Student: The target is the FG-GAP repeat protein from Nitratifractor salsuginis: MRLFPKLIFFLMFTALAWTSQTKPGDFIPKGYREVERYKGDLNGDGRDDLVLIIKRIDKRNIVTDFAGQKVDRNRRGIIILFKSRNGYRLAARNTDCFSSENEEGGIYFPPELWIEIKKGKLYIEYLHGRYGYWQYVFRYHHSHFELIGYDASINHGPVVEKFISINFLTKKKLIRINTNKNAQGGDERFIERWSCIKWGQLITLSEIKDFDKLDWKFQKLFYEDLVESVGKKKELDR

The starting nanobody, numbered sequentially, is: DVQLQASGGGSVQAGGSLRLSCVASQNLSMLDIMGWYRQVPGSQRERVALIGGVRLRYAGSVEGRFTISRDNAKNSIYLQMNNLKPEDSAVYYCRAIDYRDYWGQGTQVTVSS

The predicted pose of the binder on its target:
């Protein structure tokens, strides 16, 4: 009698399929919570993947500063999940790479973190109003999210004073410097300088320990170019 | 203490337009981040549009239909909403950031099919 084995196998298959479905919450590490979620196709399979912004939950990181204000030093991270037929699978995790909302306390106000998924690329942007913005572009390539682009502006109010753009695939750097000292915003006059950079392996999303330190590292390339503009050029190496 | 007053909501048929206004009660620096958020009952508040310095950001669902703008002389921001859809029905809140986080009371937008 062959019917019972086939029926049992069919029921076991359907039960296994339902019990094997993974949910986004299954990938959030203990001691973290989800704070934001974004959808888009990151691996080119035509399915919407997920990007989760997570935040650490640790009461020891909620401290009182010298001004008597509570500050939350719990950092944020990113989890990327690829949509599969039976749920999700982990594509990348980086749990503490973003600053907290109020890391230093006092008059500091952190930049607004913005995530976009466009044309198969991940855009991570900090928008900081009067101070400008900085943006990182990642692609998924051979099991990694690789940093392929960095843009930043340094503003004085509505005026863009400086701009840097780095393409890590072509190894080209663009800087712009505003020369209109009477600019009011939108009427800047830029001089542009292009240069080649020496760059080894692409940085991966998972290995970035602190995006603020990474931003500082890249903005130093502008300052070095500014010194070279006044004196002599210096090749960026290592 | 700063208050943000949002206005200009109302009822409109799909395909129609509305213009939201947000006025600050005190002179705020127009150099900081300002924006519009919306909330449907039972859902999380979502970002609709931001202005920070000269950079504009729009949610994908409203890009090409909504325009955020600023009038520095009136200490105000606006949201021009064109080609409205029933999915745009929500309470709209304005937000301003100037060392502190300020929220308006909200204005209801209702789009009928």
């Amino acid at each position: 009698m062959r019917l019972f084995p086939k029926l049992i196998f069919f029921l076991m298959f359907t039960a296994l399929a339902w019990t094997s479905q993974t949910k986004p919450g299954d990938f959030i590490p203990k001691g973290y919570r989800e704070v934001e979620r974004y959808k888009g196709d990151l691996n080119g399979d035509g399915r919407d993947d997920l990007v989760l912004i997570i935040k650490r939950i640790d009461k020891r990181n909620i401290v009182t500063d010298f001004a008597g204000q509570k500050v939350d030093r719990n950092r944020r991270g990113i989890i990327i999940l690829f949509k599969s037929r039976n749920g999700y699978r982990l594509a990348a995790r980086n749990t503490d790479c973003f600053s907290s909302e109020n890391e230093e306390g006092g008059i500091y106000f952190p930049p607004e973190l913005w995530i976009e998924i466009k044309k198969g690329k991940l855009y991570i942007e900090y928008l900081h109003g009067r101070y400008g913005y900085w943006q990182y572009v990642f692609r998924y390539h051979h099991s990694h999210f690789e940093l392929i682009g960095y843009d930043a502006s340094i503003n004085h109010g509505p005026v863009v004073e400086k701009f840097i753009s780095i393409n890590f695939l072509t190894k080209k750097k663009l800087i712009r410097i505003n020369t209109n000292k009477n600019a009011q915003g939108g009427d800047e006059r830029f001089i542009e300088r292009w240069s080649c950079i020496k760059w080894g392996q692409l940085i991966t999303l998972s290995e970035i320990k602190d995006f603020d330190k990474l931003d500082w590292k890249f903005q130093k390339l502008f300052y070095e170019d500014l010194v070279e503009s006044v004196g002599k050029k210096k090749e960026l190496d290592r | 203490d700063v208050q943000l007053q949002a206005s200009g909501g109302g009822s409109v048929q799909a395909g129609g337009s509305l213009r939201l206004s947000c006025v600050a009660s005190q002179n705020l620096s127009m150099l900081d981040i300002m924006g519009w958020y919306r909330q449907v009952p039972g859902s999380q508040r979502e970002r609709v549009a931001l202005i920070g310095g000269v950079r504009l950001r729009y949610a994908g669902s409203v890009e090409g239909r909504f325009t955020i703008s600023r009038d520095n002389a009136k200490n105000s921001i606006y949201l021009q909403m064109n080609n409205l859809k029933p999915e745009d029905s929500a309470v709209y809140y304005c937000r301003a950031i100037d060392y502190r986080d300020y929220w308006g009371q909200g204005t209801q937008v209702t789009v009928s099919s």

Tutor: Every structure and outcome here is a computed prediction of the interface, with nothing measured at the bench.

Student: The first swap is Y58I, in the binder's CDR2, where Tyr58 only grazes the target's Trp114. Is it an upgrade or a downgrade?

Tutor: Neither; it is predicted to be a sideways move. Ile58 makes the same glancing contact, so the starting design remains the current lead.

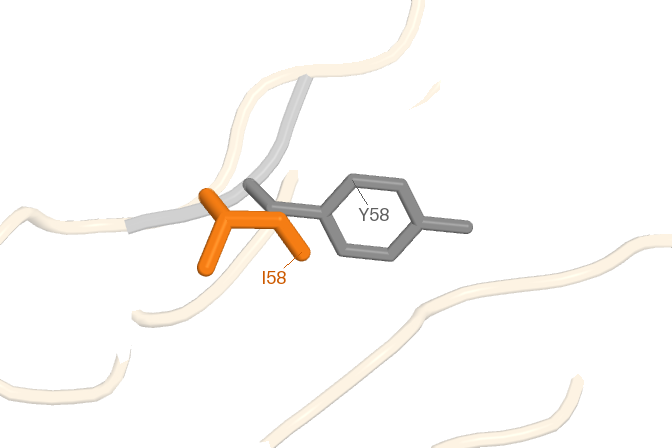
Y58I, with the old side chain gray and the new one orange; target residues, blue in close-ups, are too distant to be drawn here. Only one of the repeated predictions is pictured each time, with dashes for its possible hydrogen bonds; the text counts only contacts that most of the models share.

Student: In CDR3, Asp98 has no steady contact and Tyr99 rests on the target's Ile107. Explain what D98N/Y99N does to binding.

Tutor: It enhances predicted binding and becomes the current lead. Asn98 brushes the target's Phe109, while Asn99 still rests on Ile107. Shedding a negative charge may suit this acidic site, but neither swap can be credited alone.

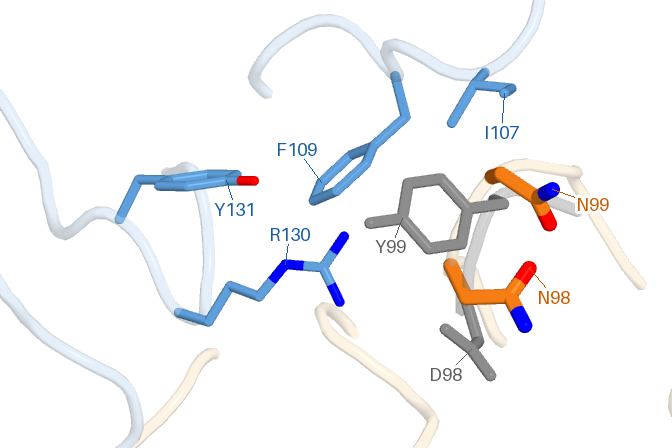
D98N/Y99N with target residues Ile107, Phe109, Arg130 and Tyr131.

Student: In CDR2, Gly53 skims the target's Gly129, and Arg57 lies against its Trp114 and forms a salt bridge with its Glu125. What happens if we go with G53F/R57K?

Tutor: Modelled binding improves, and both swaps carry forward. Phe53 packs against the target's Arg130, Gly157 and Pro158. Lys57 keeps arginine's partners, reaches Leu127 and adds a salt bridge to Glu116. Either the newly covered surface or the extra charge pairing could be responsible.

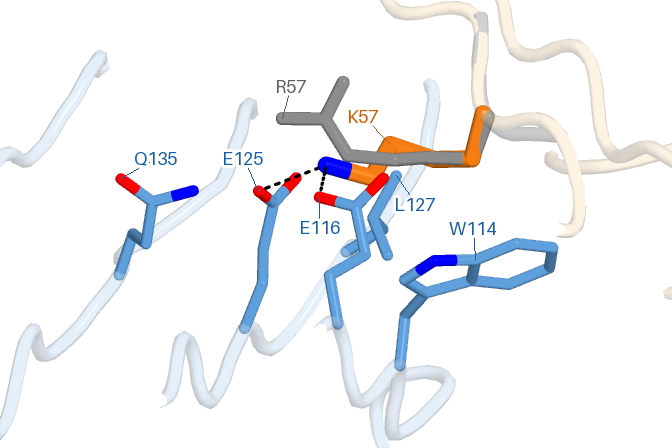
R57K with target residues Trp114, Glu116, Glu125, Leu127 and Gln135.

Student: Asn99 now just brushes the target's Phe109. Is restoring tyrosine with N99Y an upgrade or a downgrade?

Tutor: Neither, by prediction, so Asn99 stays. Tyr99 packs against Phe109 to no evident benefit, which hints that D98N mattered more in the earlier pair.

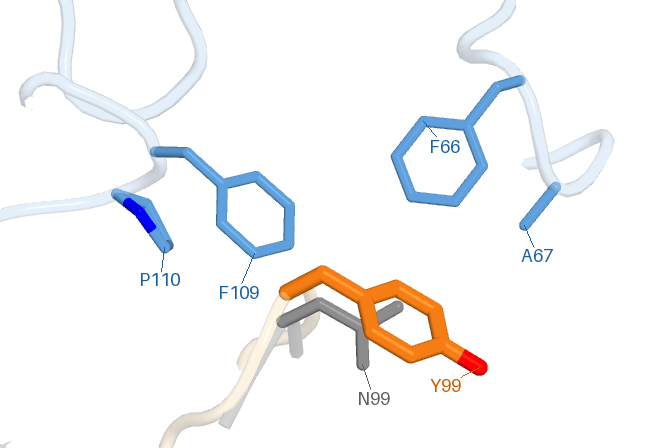
N99Y with target residues Phe66, Ala67, Phe109 and Pro110.

Student: Ile97, in CDR3, sits against the target's Glu112. Explain what I97E does.

Tutor: It leaves computed binding about unchanged and isn't kept. Glu97 packs on the target's Phe109 but brings a negative charge near Glu112, and the two effects may cancel.

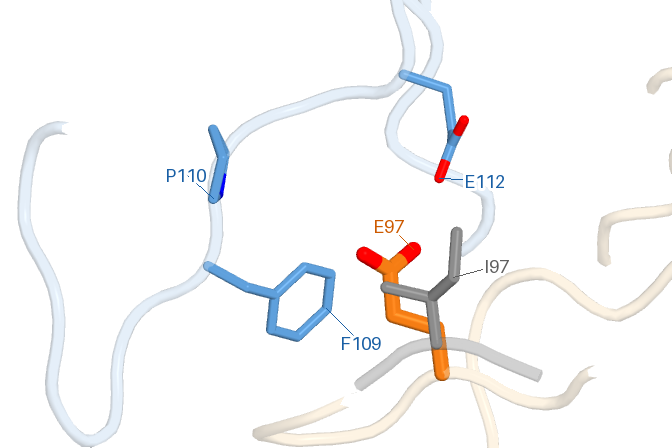
I97E with target residues Phe109, Pro110 and Glu112.

Student: Phe53 covers the target's Arg130, Gly157 and Pro158, while Tyr58 grazes its Trp114 and Glu116. What happens with F53T/Y58I?

Tutor: Predicted binding gets weaker, so the current lead stands. Thr53 hydrogen-bonds to the backbone of the target's Gly129 but gives up the ring's packing. Ile58 has the same light contacts as tyrosine, making the lost ring the likelier cause.

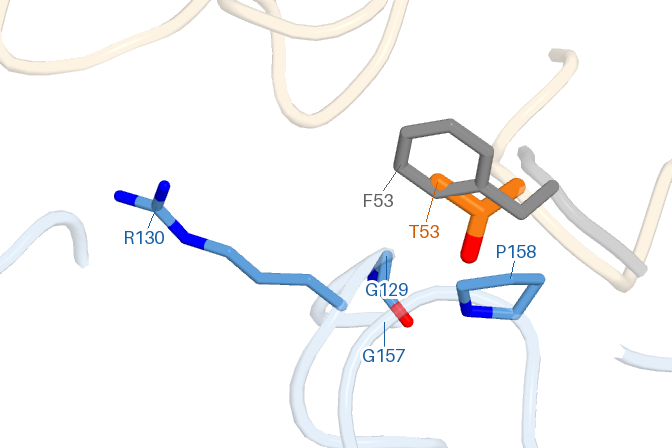
F53T with target residues Gly129, Arg130, Gly157 and Pro158.

Student: Take Y58I alone on the current lead, with Tyr58 still grazing those two residues. Upgrade or downgrade?

Tutor: A predicted upgrade, and Ile58 is kept, which points to F53T as the previous design's problem. The contacts don't explain the gain, since position 58 touches the target as lightly as before. The binder's Glu63 no longer sits close to the target's Glu116, but that also happened with N99Y and I97E, without benefit.

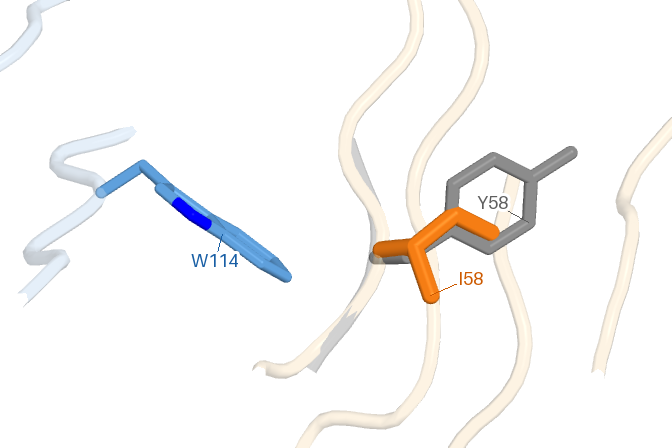
Y58I with target residue Trp114.

Student: In CDR2, Leu50 packs against the target's Glu112, Trp114 and Leu127, and Gly52 skims its Gly129. Explain what L50I/G52E does.

Tutor: It severely impairs modelled binding and is dropped. Ile50 retains only Trp114. Glu52 presses on Leu127 and Gly129 and hydrogen-bonds to the target's backbone at His128 and Gly129. Meanwhile, the binder's Val54 leaves the target's Pro158, and Arg55 loses its hydrogen bond to the target's Tyr133. A long side chain in place of glycine may shift the loop, though the two swaps can't be separated.

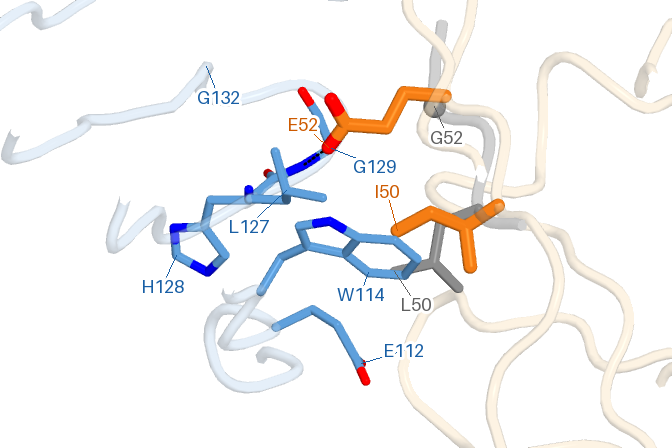
L50I/G52E with target residues Glu112, Trp114, Leu127, His128, Gly129 and Gly132.

Student: Ile58 lightly touches the target's Trp114 and Glu116, and Arg95 in CDR3 forms a salt bridge with its Glu112. What happens with I58T/R95F?

Tutor: Binding is expected to weaken, so neither swap stays. Thr58 keeps the faint contacts, but Phe95 finds no steady partner. The missing salt bridge is the probable cost.

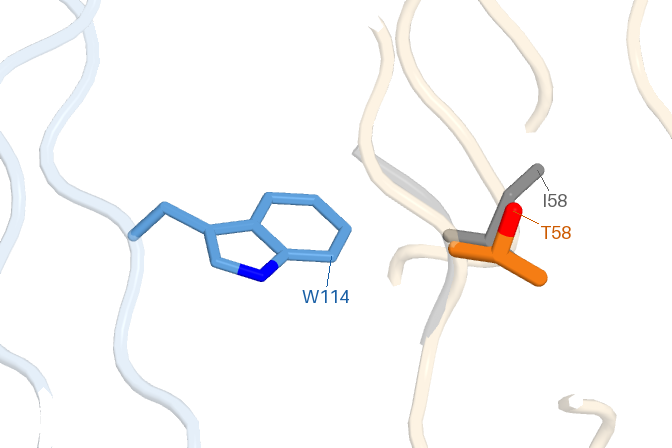
I58T with target residue Trp114.

Student: With Arg95 paired to the target's Glu112 and Asn99 brushing its Phe109, is R95K/N99T an upgrade or a downgrade?

Tutor: A sideways move in the predictions, leaving the current lead in place. Lys95 preserves the salt bridge, and Thr99 packs on Phe109. Either positive side chain seems to serve at 95.

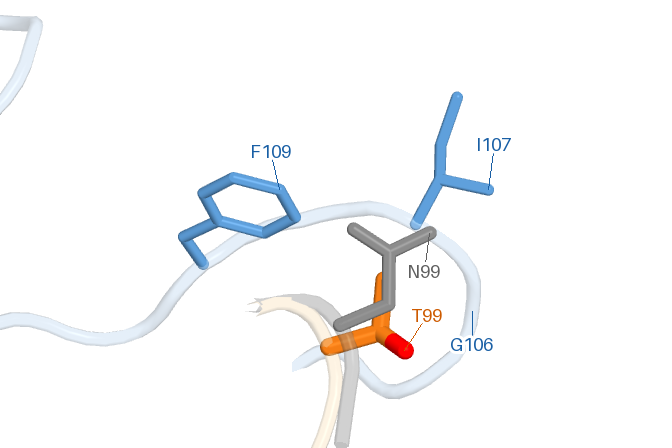
N99T with target residues Gly106, Ile107 and Phe109.

Student: Ile97 lies against the target's Phe109 and Glu112 in the current lead. Explain what I97T does.

Tutor: It enhances computed binding and carries forward. Thr97 only grazes Glu112, while the binder's Ile33 gains packing on the target's Gly129. A smaller, uncharged polar residue may sit more comfortably beside the glutamate and let CDR1 settle closer.

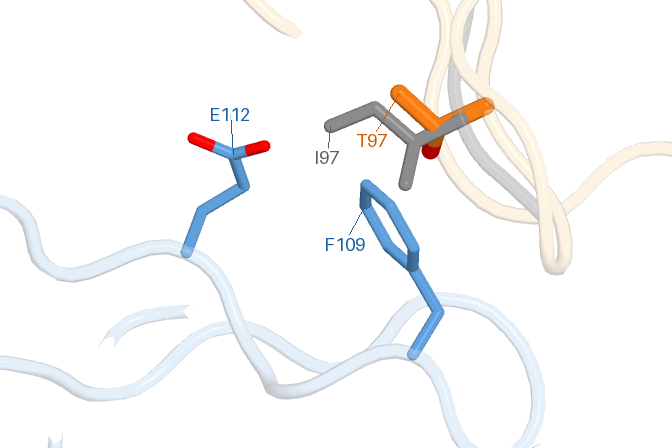
I97T with target residues Phe109 and Glu112.

Student: In CDR1, Leu31 skims the target's Arg130, and Ile33 packs on its Glu112, Leu127 and Gly129. What happens if we go with L31F/I33S?

Tutor: Predicted binding gets weaker, and the pair is set aside. Phe31 touches Arg130 no more than leucine does, and Ser33 keeps just a trace of contact with Glu112. The binder's Ser29 also loses its backbone hydrogen bond to Arg130. Serine is probably too small to fill isoleucine's space, though L31F may contribute.

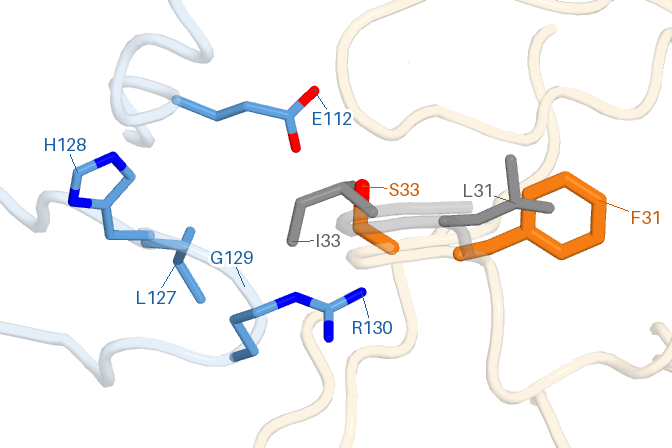
L31F/I33S with target residues Glu112, Leu127, His128, Gly129 and Arg130.

Student: Asn99 now rests on the target's Ile107. In this setting, is N99Y an upgrade or a downgrade?

Tutor: Neither, as modelled, so asparagine remains. Tyr99 reaches both Ile107 and Phe109, but extra packing on this target loop again seems to count for little.

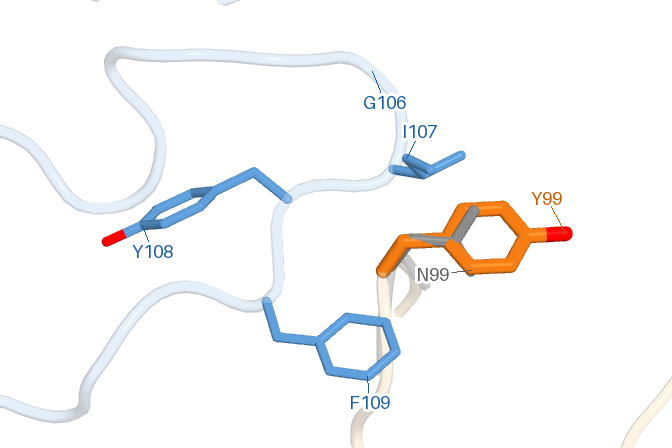
N99Y with target residues Gly106, Ile107, Tyr108 and Phe109.

Student: Ile33 sits on the target's Glu112, Leu127 and Gly129. Arg55 in CDR2 lies along its Leu127, pairs with its Glu125 and hydrogen-bonds to its Tyr133. Explain what I33L/R55L does.

Tutor: It impairs predicted binding and isn't adopted. Leu33 shifts to His128 and Gly129, and Leu55 holds only Leu127. Leucine can make neither of arginine's polar bonds, a plausible reason for the drop, although the altered fit at 33 could share the blame.

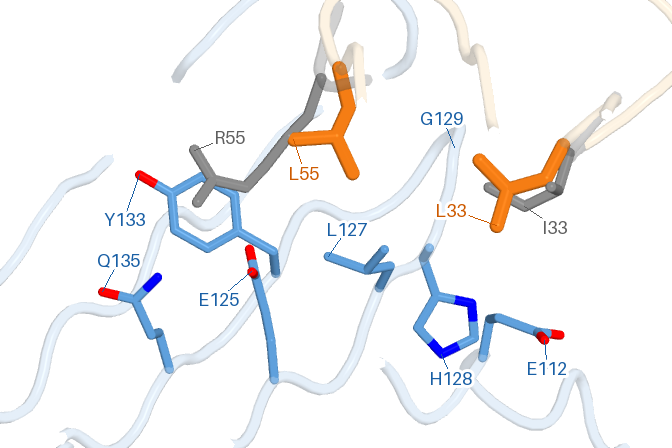
I33L/R55L with target residues Glu112, Glu125, Leu127, His128, Gly129, Tyr133 and Gln135.

Student: Arg95 pairs with the target's Glu112, and Asn99 rests on its Ile107. What happens with R95I/N99I?

Tutor: Computed binding gets weaker, and the current lead holds. Ile99 packs on Ile107 and Phe109, but Ile95 has no steady contact, and the binder's Arg47 loses its hydrogen bond to the target's Tyr38. Both designs lacking a positive charge at 95 fare worse, which suggests the salt bridge matters, though each includes another swap.

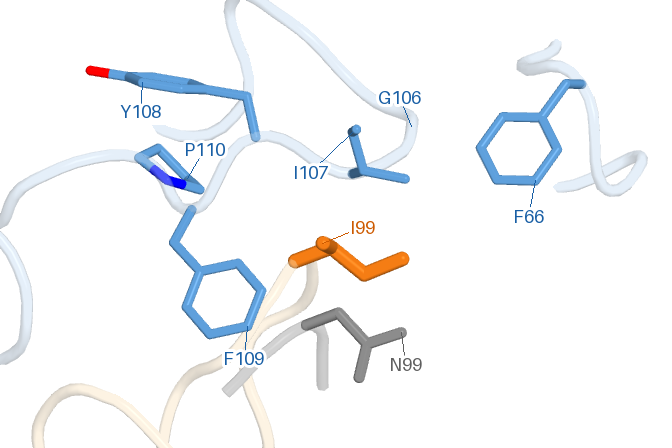
N99I with target residues Phe66, Gly106, Ile107, Tyr108, Phe109 and Pro110.

Student: Which design is best overall?

Tutor: The one combining G53F, R57K, Y58I, I97T, D98N and Y99N. It is predicted to bind far better than the start, with a confidently modelled interface: DVQLQASGGGSVQAGGSLRLSCVASQNLSMLDIMGWYRQVPGSQRERVALIGFVRLKIAGSVEGRFTISRDNAKNSIYLQMNNLKPEDSAVYYCRATNNRDYWGQGTQVTVSS

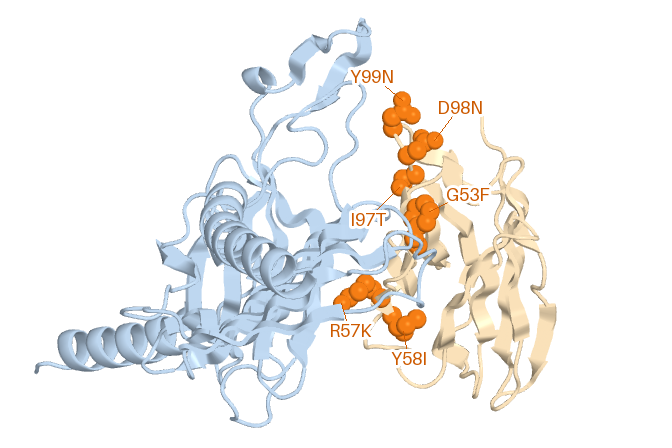
The whole final complex, with the target pale blue, the binder pale orange and side chains that differ from the start as orange spheres.

Student: So what does this target want from a binder?

Tutor: The predictions favor positive side chains facing its glutamates: arginine or lysine at 95 for Glu112, Arg55 for Glu125, and Lys57 for Glu116 and Glu125. The binder's framework Arg47, never swapped, pairs with Glu36 and Glu112, while its Asp32 pairs with the target's Arg130.

They also favor close hydrophobic packing, with Phe53 and Val54 over the target's Pro158, Leu50 on its Trp114, and Ile33 on its Leu127. At the edges, the binder does well with isoleucine at 58, threonine at 97 and asparagine at 98, while 99 tolerates several side chains.

They argue against removing the charge at 55 or 95, shrinking 33 or 53, and above all combining L50I with G52E. Most of those warnings come from paired swaps, so the blame on any single position is an inference.